The target is a bacterial DUF4399 domain-containing protein, and the sequence used here may represent just one domain of it.

Target sequence: MQKFKLKMLVLSMGLALAPSLATAGEHTGKDHTGPYFISPKNGETVSSTFTVVMGIEAMKVHKAGEIIEGTGHHHLIIDGAYVPEHKAVPADKQHIHFGKGQTETEVTLSPGKHTLTLQFANGIHQSYGKKMSTTIEVNVK

The site of interest spans several strands and their neighbouring loops, with a mixture of charged, polar and hydrophobic side chains. The binder is a 115-residue nanobody with the usual recognition loops, CDR1, CDR2 and CDR3. Residues are numbered sequentially along each chain, not by an antibody scheme.

Starting binder: QLQLVESGGGLVQAGGSMRLSCAASRNIETYWVGWHRQAPGKQRELVAKIAEDTTYYADSVKGRFTISRDNTKNTVYLQMNSLKVEDTAVYYCAAQDWWDGDRYWGQGTQVTVSS

In silico complex, binder last:
Amino acid sequence: MQKFKLKMLVLSMGLALAPSLATAGEHTGKDHTGPYFISPKNGETVSSTFTVVMGIEAMKVHKAGEIIEGTGHHHLIIDGAYVPEHKAVPADKQHIHFGKGQTETEVTLSPGKHTLTLQFANGIHQSYGKKMSTTIEVNVK
Amino acid sequence: QLQLVESGGGLVQAGGSMRLSCAASRNIETYWVGWHRQAPGKQRELVAKIAEDTTYYADSVKGRFTISRDNTKNTVYLQMNSLKVEDTAVYYCAAQDWWDGDRYWGQGTQVTVSS
């Protein structure tokens, strides 16, 4: 079963599929098409101040300013949902832009449960949509 | 570019009150601004922060400390009441711009609570 399909699958043969995998294109089937949290992990208990480290593999991180194909920058959304594709990511107390291409930040939150959402967006802050977002939950002490 | 200057620290008796001020060199309406403290040998911890009318307090100071801001003076205050010896620390003002994520720190002001 698999969730982690690895892939592909188009077809899964529950079996030994070794040769086919070798020719299936090296980048298809990866789970990291959108941004992801290097830390913290989903469900982690964190102190009131902690570091968020953000990763992405499908695009390059680039500073804001102009639209450059295949690039974007991170946004961190506290207790909020992803931003729909093509909409500008808000800039407010819940939506922090990392417009210089930062990939990590300190975050401070009140005790309790919070959601953290990463949203990738182009150089003029237009969201790449749900596929380029991910949400985790943290428990803040 | 954003400069933060703390003032108001000093020596106070336990049970007393003190107000810290953090003056910013420009408008801070698009920032989270807050206070952190570091006691000797301890990690720096958040005390309180504010953005617009939203505030946060560490559990250890709830009910005793109040953060507020005056946008006409670009200043954030920390009113500290019912002070305890364990509140002794260097208090730092910090701000984070929500437009580009840059963080800024002041130089710190010492608060010493004597028994």

All structures and binding outcomes described here are computed predictions, not measurements. Each variant is made from, and compared with, the best design so far, called the current lead. At first that is the starting binder, which cannot be placed on the target with confidence.

Glu52Asp, in the binder's CDR2, gives essentially no change in predicted binding. The replacement keeps the negative charge and shortens the side chain by one carbon. Neither version settles into a reliable pose, so there are no contacts to compare, and Glu52 stays.

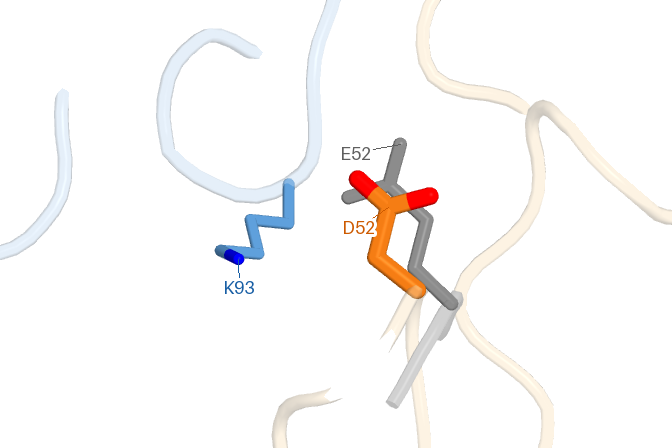
Glu52Asp near target Lys93, with the old side chain in gray, the new one in orange and the target residue in blue. Only one of the repeated predictions is pictured each time, with dashes for its possible hydrogen bonds; only those that persist from model to model count as bonds in the text.

The predicted effect of Thr54Ser with Tyr56Arg, both in CDR2, is a reduction in binding. One removes a methyl group, and the other trades an aromatic ring for a flexible, positively charged chain. With no dependable pose before or after, the cause is unclear, and neither is kept.

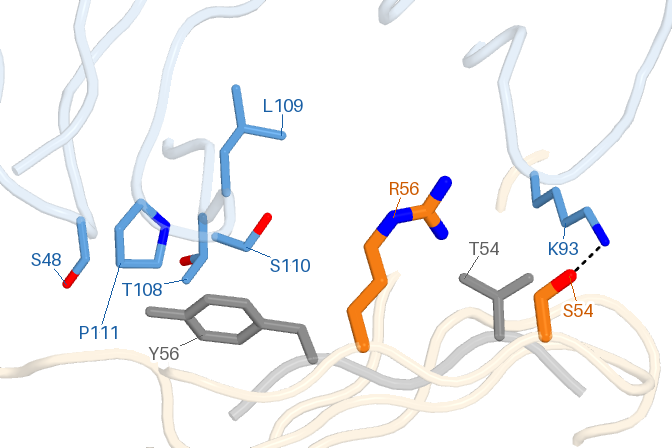
Thr54Ser and Tyr56Arg, with target residues including Lys93, Ser110 and Pro111.

Trp99Glu with Arg103Lys, both in CDR3, brings a gain in predicted complex formation. The binder now has a credible pose, in which its Lys103 forms a salt bridge with target Glu106 and its Glu99 only grazes target Ala91 and His97. A position so lightly engaged may suit a polar side chain better than a large aromatic one, but the replacements arrive together and neither can take sole credit. This variant becomes the current lead.

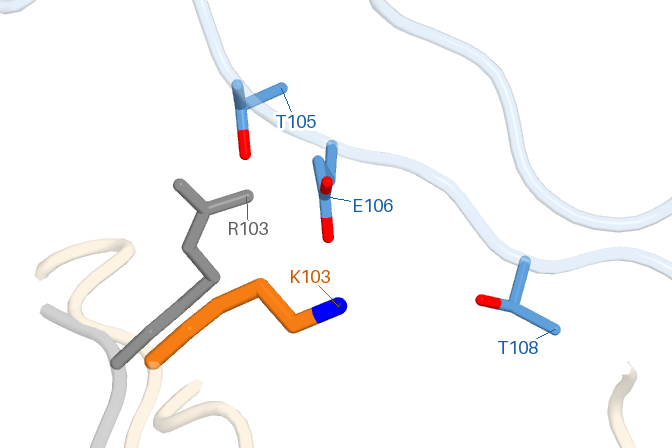
Arg103Lys beside target Thr105, Glu106 and Thr108.

The binder bearing Asp97Trp, in CDR3, is predicted to underperform the current lead by a wide margin. Asp97 makes only glancing contact with target Ile96, yet tryptophan here leaves no reliable pose. The aspartate may help shape the loop, or the bulky ring may not fit within it.

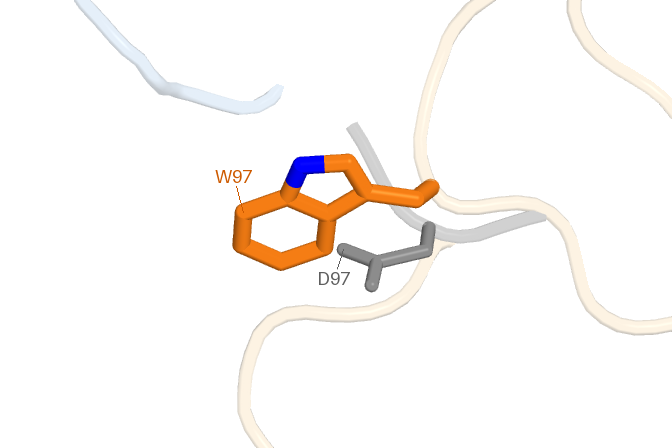
Asp97Trp laid onto the earlier design's pose, with no target residue close enough to be drawn.

The Trp98Val variant shows greatly reduced binding in the prediction. In the current lead, this CDR3 tryptophan rests against target Ala91, Asp92, Lys93 and Ile96 and donates a hydrogen bond to the Ala91 backbone, while its own backbone pairs with that of target His97. Valine is probably too small to cover that surface, and the placement becomes uncertain.

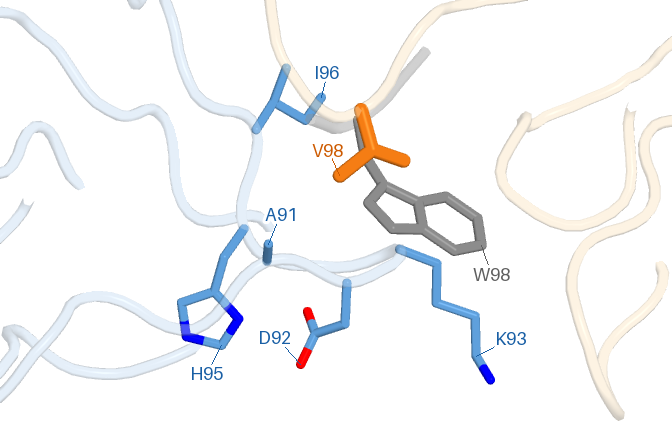
Trp98Val laid onto the earlier design's pose, near target Ala91, Asp92, Lys93 and Ile96.

Against the target, the CDR1 variant Trp32Glu is predicted to perform on par with the current lead. Trp32 lies against target Lys93 and hydrogen-bonds to its backbone, whereas Glu32 merely brushes target Thr108. Binder Glu52 also loses its salt bridge to Lys93, and binder Thr54 its packing there. Elsewhere, binder Gln96 and Trp105 gain hydrogen bonds to target Glu106. The gains and losses plausibly cancel, and Trp32 is retained.

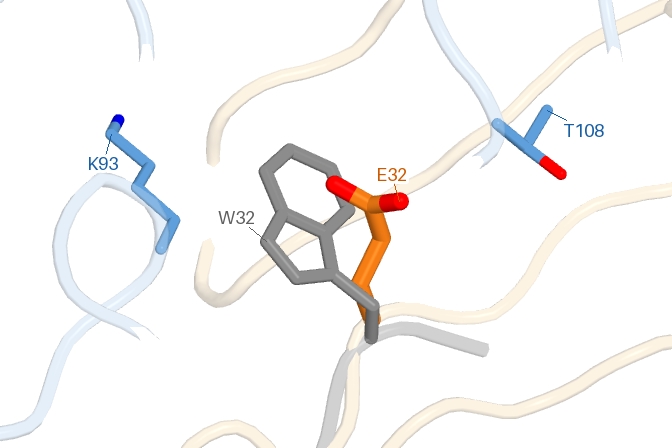
Trp32Glu with target Lys93 and Thr108.

Gly101Met, in CDR3, makes a far worse predicted binder. Gly101 shares a backbone hydrogen bond with target His97, and with methionine no trustworthy pose remains. Having no side chain, glycine can approach a strand closely and adopt unusual backbone angles, and either property could matter here.

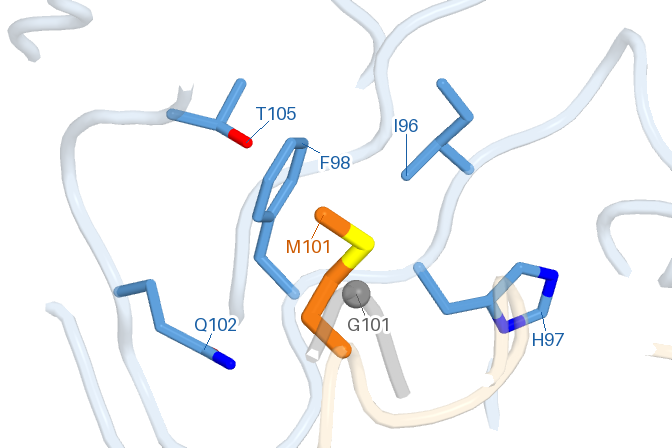
Gly101Met among target Ile96, His97, Phe98, Gln102 and Thr105.

Judged against the current lead, the effect of Trp32Phe is a large reduction in predicted binding. Phenylalanine is still aromatic, but it is smaller and lacks the ring NH that can bond to the backbone of target Lys93, and the binder loses its defined position. Glutamate gave up that bond too and was tolerated, so the contacts do not explain this result.

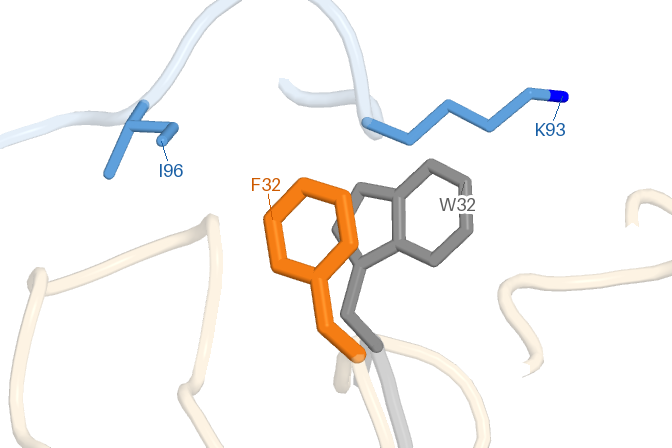
Trp32Phe beside target Lys93 and Ile96.

Lys49Glu in CDR2 with Gly101Leu in CDR3 brings a heavy loss in predicted complex formation. Lys49 had donated a hydrogen bond to the backbone of target Thr108, which glutamate cannot do, and leucine adds bulk where Gly101 meets target His97. No convincing pose survives. Given the methionine result, losing glycine might be enough, so the cost of Lys49Glu is unknown.

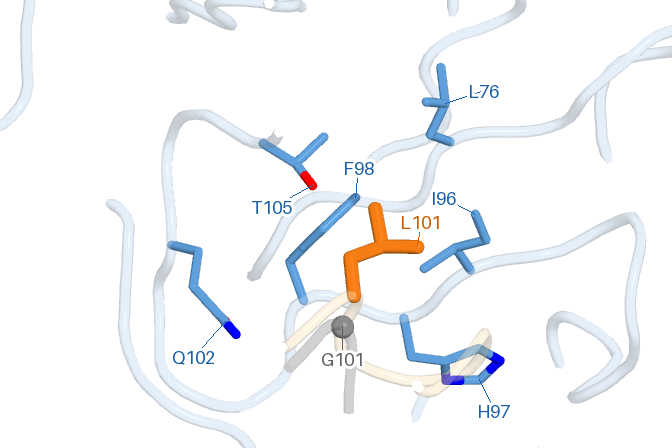
Gly101Leu laid onto the earlier design's pose, with target residues including Ile96, His97 and Phe98.

The binder bearing Asp97Gly and Asp102Lys falls far below the current lead in predicted binding, and its placement is unresolved. In CDR3, Asp102 had formed a salt bridge with target Lys100, so a lysine would bring like charges together. Glycine at 97 may also loosen the loop, and the two effects cannot be separated.

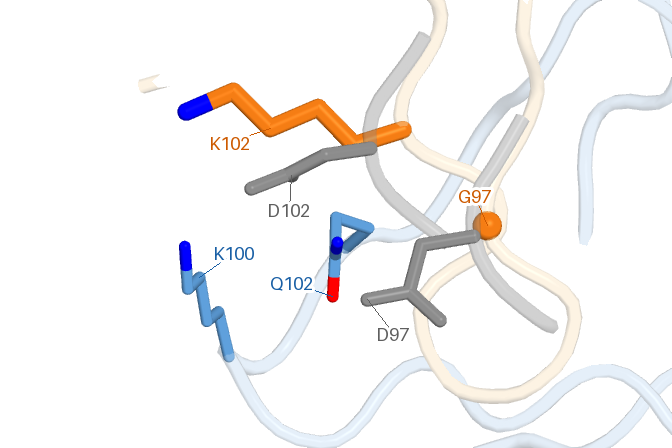
Asp97Gly and Asp102Lys laid onto the earlier design's pose, with target Lys100 and Gln102.

The Trp98Tyr variant shows reduced predicted binding, though less severely than Trp98Val. Tyrosine preserves the packing against target Ala91, Asp92, Lys93 and Ile96 and the backbone pairing with His97, but the hydrogen bond to Ala91 disappears. An aromatic ring seems enough to hold the pose, with the smaller surface or the missing bond perhaps explaining the shortfall.

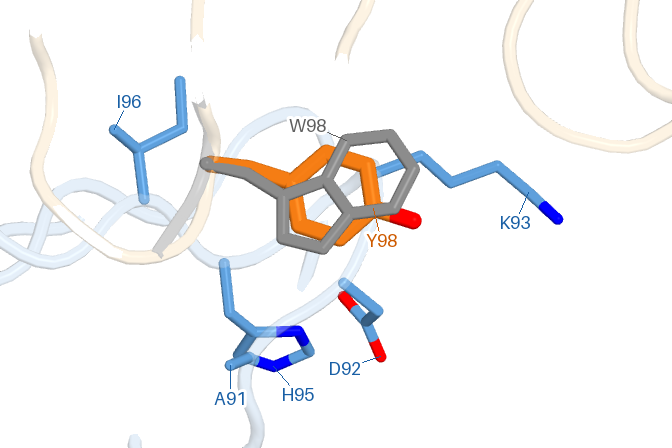
Trp98Tyr near target Ala91, Asp92, Lys93 and Ile96.

Against the target, Gly101Asp is predicted to perform far worse than the current lead. The pose that supported the backbone bond to target His97 is no longer clear. A short acidic side chain thus fares as poorly as methionine, which suggests a problem of space or backbone shape more than of polarity.

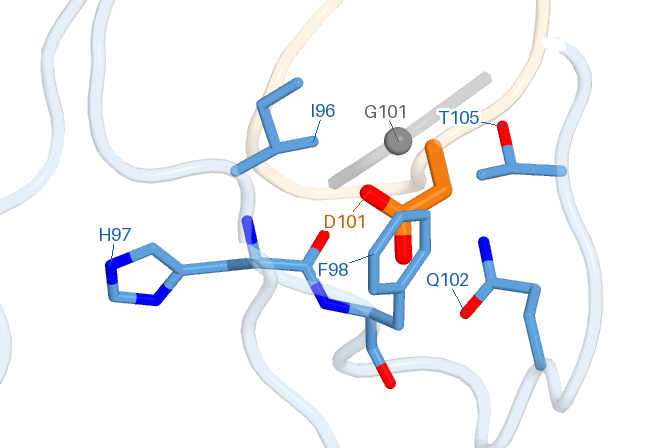
Gly101Asp laid onto the earlier design's pose, near target Ile96, His97 and Phe98.

Trp98Leu yields a much worse predicted binder, with no settled pose. Leucine is hydrophobic and larger than valine, but it offers no flat ring to lay across target Ala91, Asp92, Lys93 and Ile96. Hydrophobicity alone appears insufficient, and Trp98 stays.

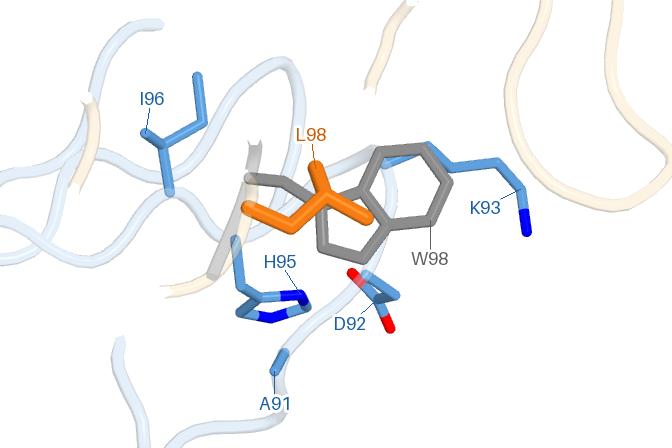
Trp98Leu with target Ala91, Asp92, Lys93, His95 and Ile96.

The predicted effect of Thr54Asp, in CDR2, is a large improvement in binding. Threonine packed against target Lys93 and hydrogen-bonded to it. Aspartate keeps the packing and forms a salt bridge, a natural match for the lysine's positive charge. Binder Gln96 also gains a hydrogen bond to the backbone of target Glu106, and binder Trp105 to its side chain, so better seating of the whole interface may contribute. This variant becomes the current lead.

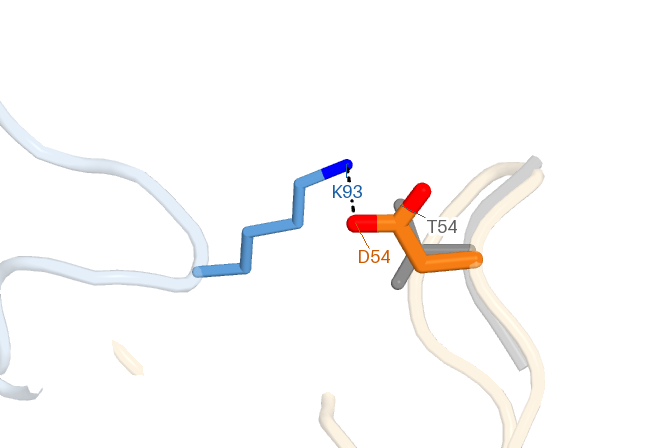
Thr54Asp beside target Lys93.

Asp100Thr with Asp102Thr causes a steep loss in predicted complex formation. Both CDR3 aspartates had formed salt bridges with target Lys100 and hydrogen-bonded to target Gln102, Asp100 through its backbone. Threonine is polar but uncharged, and the binder can no longer be placed reliably. Lost charge pairing is a likely cause, although the share of each position is unknown.

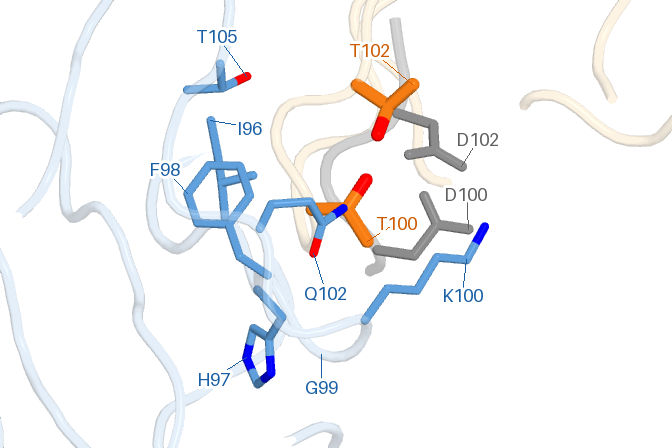
Asp100Thr and Asp102Thr laid onto the earlier design's pose, with target residues including Lys100 and Gln102.

The binder bearing Lys103Arg is predicted to outperform the current lead, and it takes over that role. This restores the starting residue in CDR3. Both side chains pack against target Glu106, form a salt bridge with it and hydrogen-bond to target Thr108, so the contacts do not distinguish them, though arginine's broad, flat charged group may offer better geometry. The result hints that Trp99Glu drove the earlier paired gain, but position 54 has changed since then.

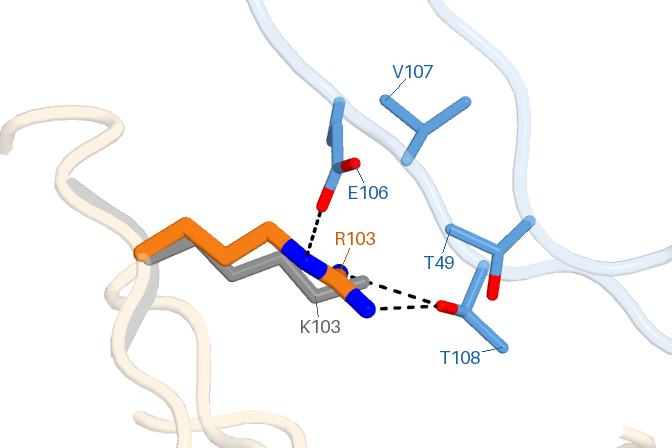
Lys103Arg with target Thr49, Glu106, Val107 and Thr108.

The Gln96Asn variant, in CDR3, shows sharply reduced predicted binding. The shorter amide still bonds to the backbone of target Glu106 but loses the hydrogen bond to target Thr105. Binder Asp100 also loses its packing and salt bridge with target Lys100. Glutamine's extra carbon apparently supplies the reach that keeps the loop seated, so even a conservative replacement can have effects several residues away.

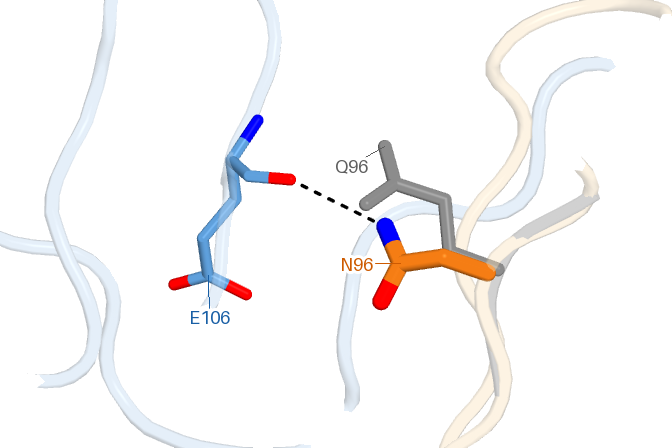
Gln96Asn near target Glu106, with the old binder laid onto the new pose.

Against the target, Gly101Pro is predicted to fare far worse than the current lead, leaving no well-defined pose. Proline restricts the backbone and has no amide hydrogen, either of which could disrupt the pairing with target His97. Like the other replacements here, it also adds atoms where there may be no room.

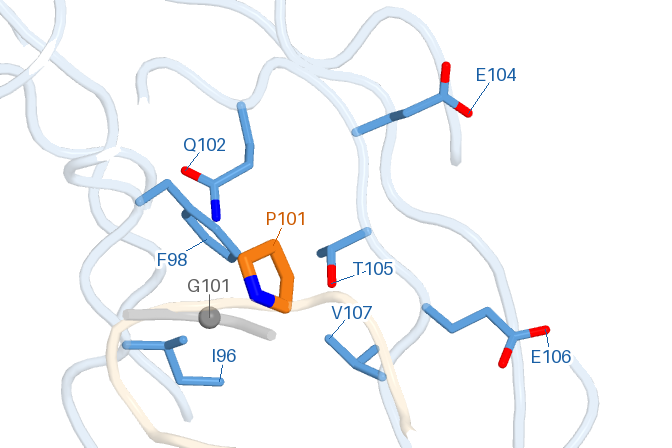
Gly101Pro laid onto the earlier design's pose, with target residues including Ile96, Phe98, Gln102 and Thr105.

The best design overall is the lead produced by Lys103Arg. It differs from the starting binder only by Thr54Asp and Trp99Glu, yet it is predicted to bind far better, with a confidently modelled interface.

Final binder: QLQLVESGGGLVQAGGSMRLSCAASRNIETYWVGWHRQAPGKQRELVAKIAEDDTYYADSVKGRFTISRDNTKNTVYLQMNSLKVEDTAVYYCAAQDWEDGDRYWGQGTQVTVSS

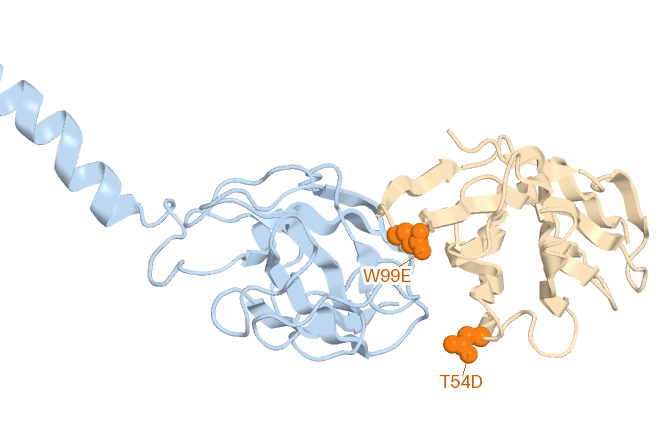
The final complex, with the target in pale blue, the binder in pale orange and the side chains that differ from the start as orange spheres.

Against this target, the predictions favor a binder whose CDR3 pairs with the backbone of target His97, using a large aromatic residue at 98, preferably tryptophan, and glycine at 101. In the final model Trp98 keeps its packing without the hydrogen bond to target Ala91, which suggests that its broad ring is the main asset. Binder position 96 does better with glutamine, long enough to reach both target Thr105 and Glu106.

Around that core, the predictions favor complementary charges: binder Glu52 and Asp54 for target Lys93, binder Asp100 and Asp102 for target Lys100, and arginine over lysine at binder position 103 for target Glu106. The binder's Asp97 and Glu99 are worth keeping despite little direct contact. Its Trp32 also engages target Lys93, its His36, Leu46 and Lys49 meet target Thr108, and its Tyr56 covers target Ser110 and Pro111, although the individual value of these contacts is less certain.

The changes to avoid, on these predictions, are a side chain at binder position 101, an aliphatic residue at 98, a shorter amide at 96, tryptophan at 97, phenylalanine at 32, and removal of the acidic pair facing target Lys100.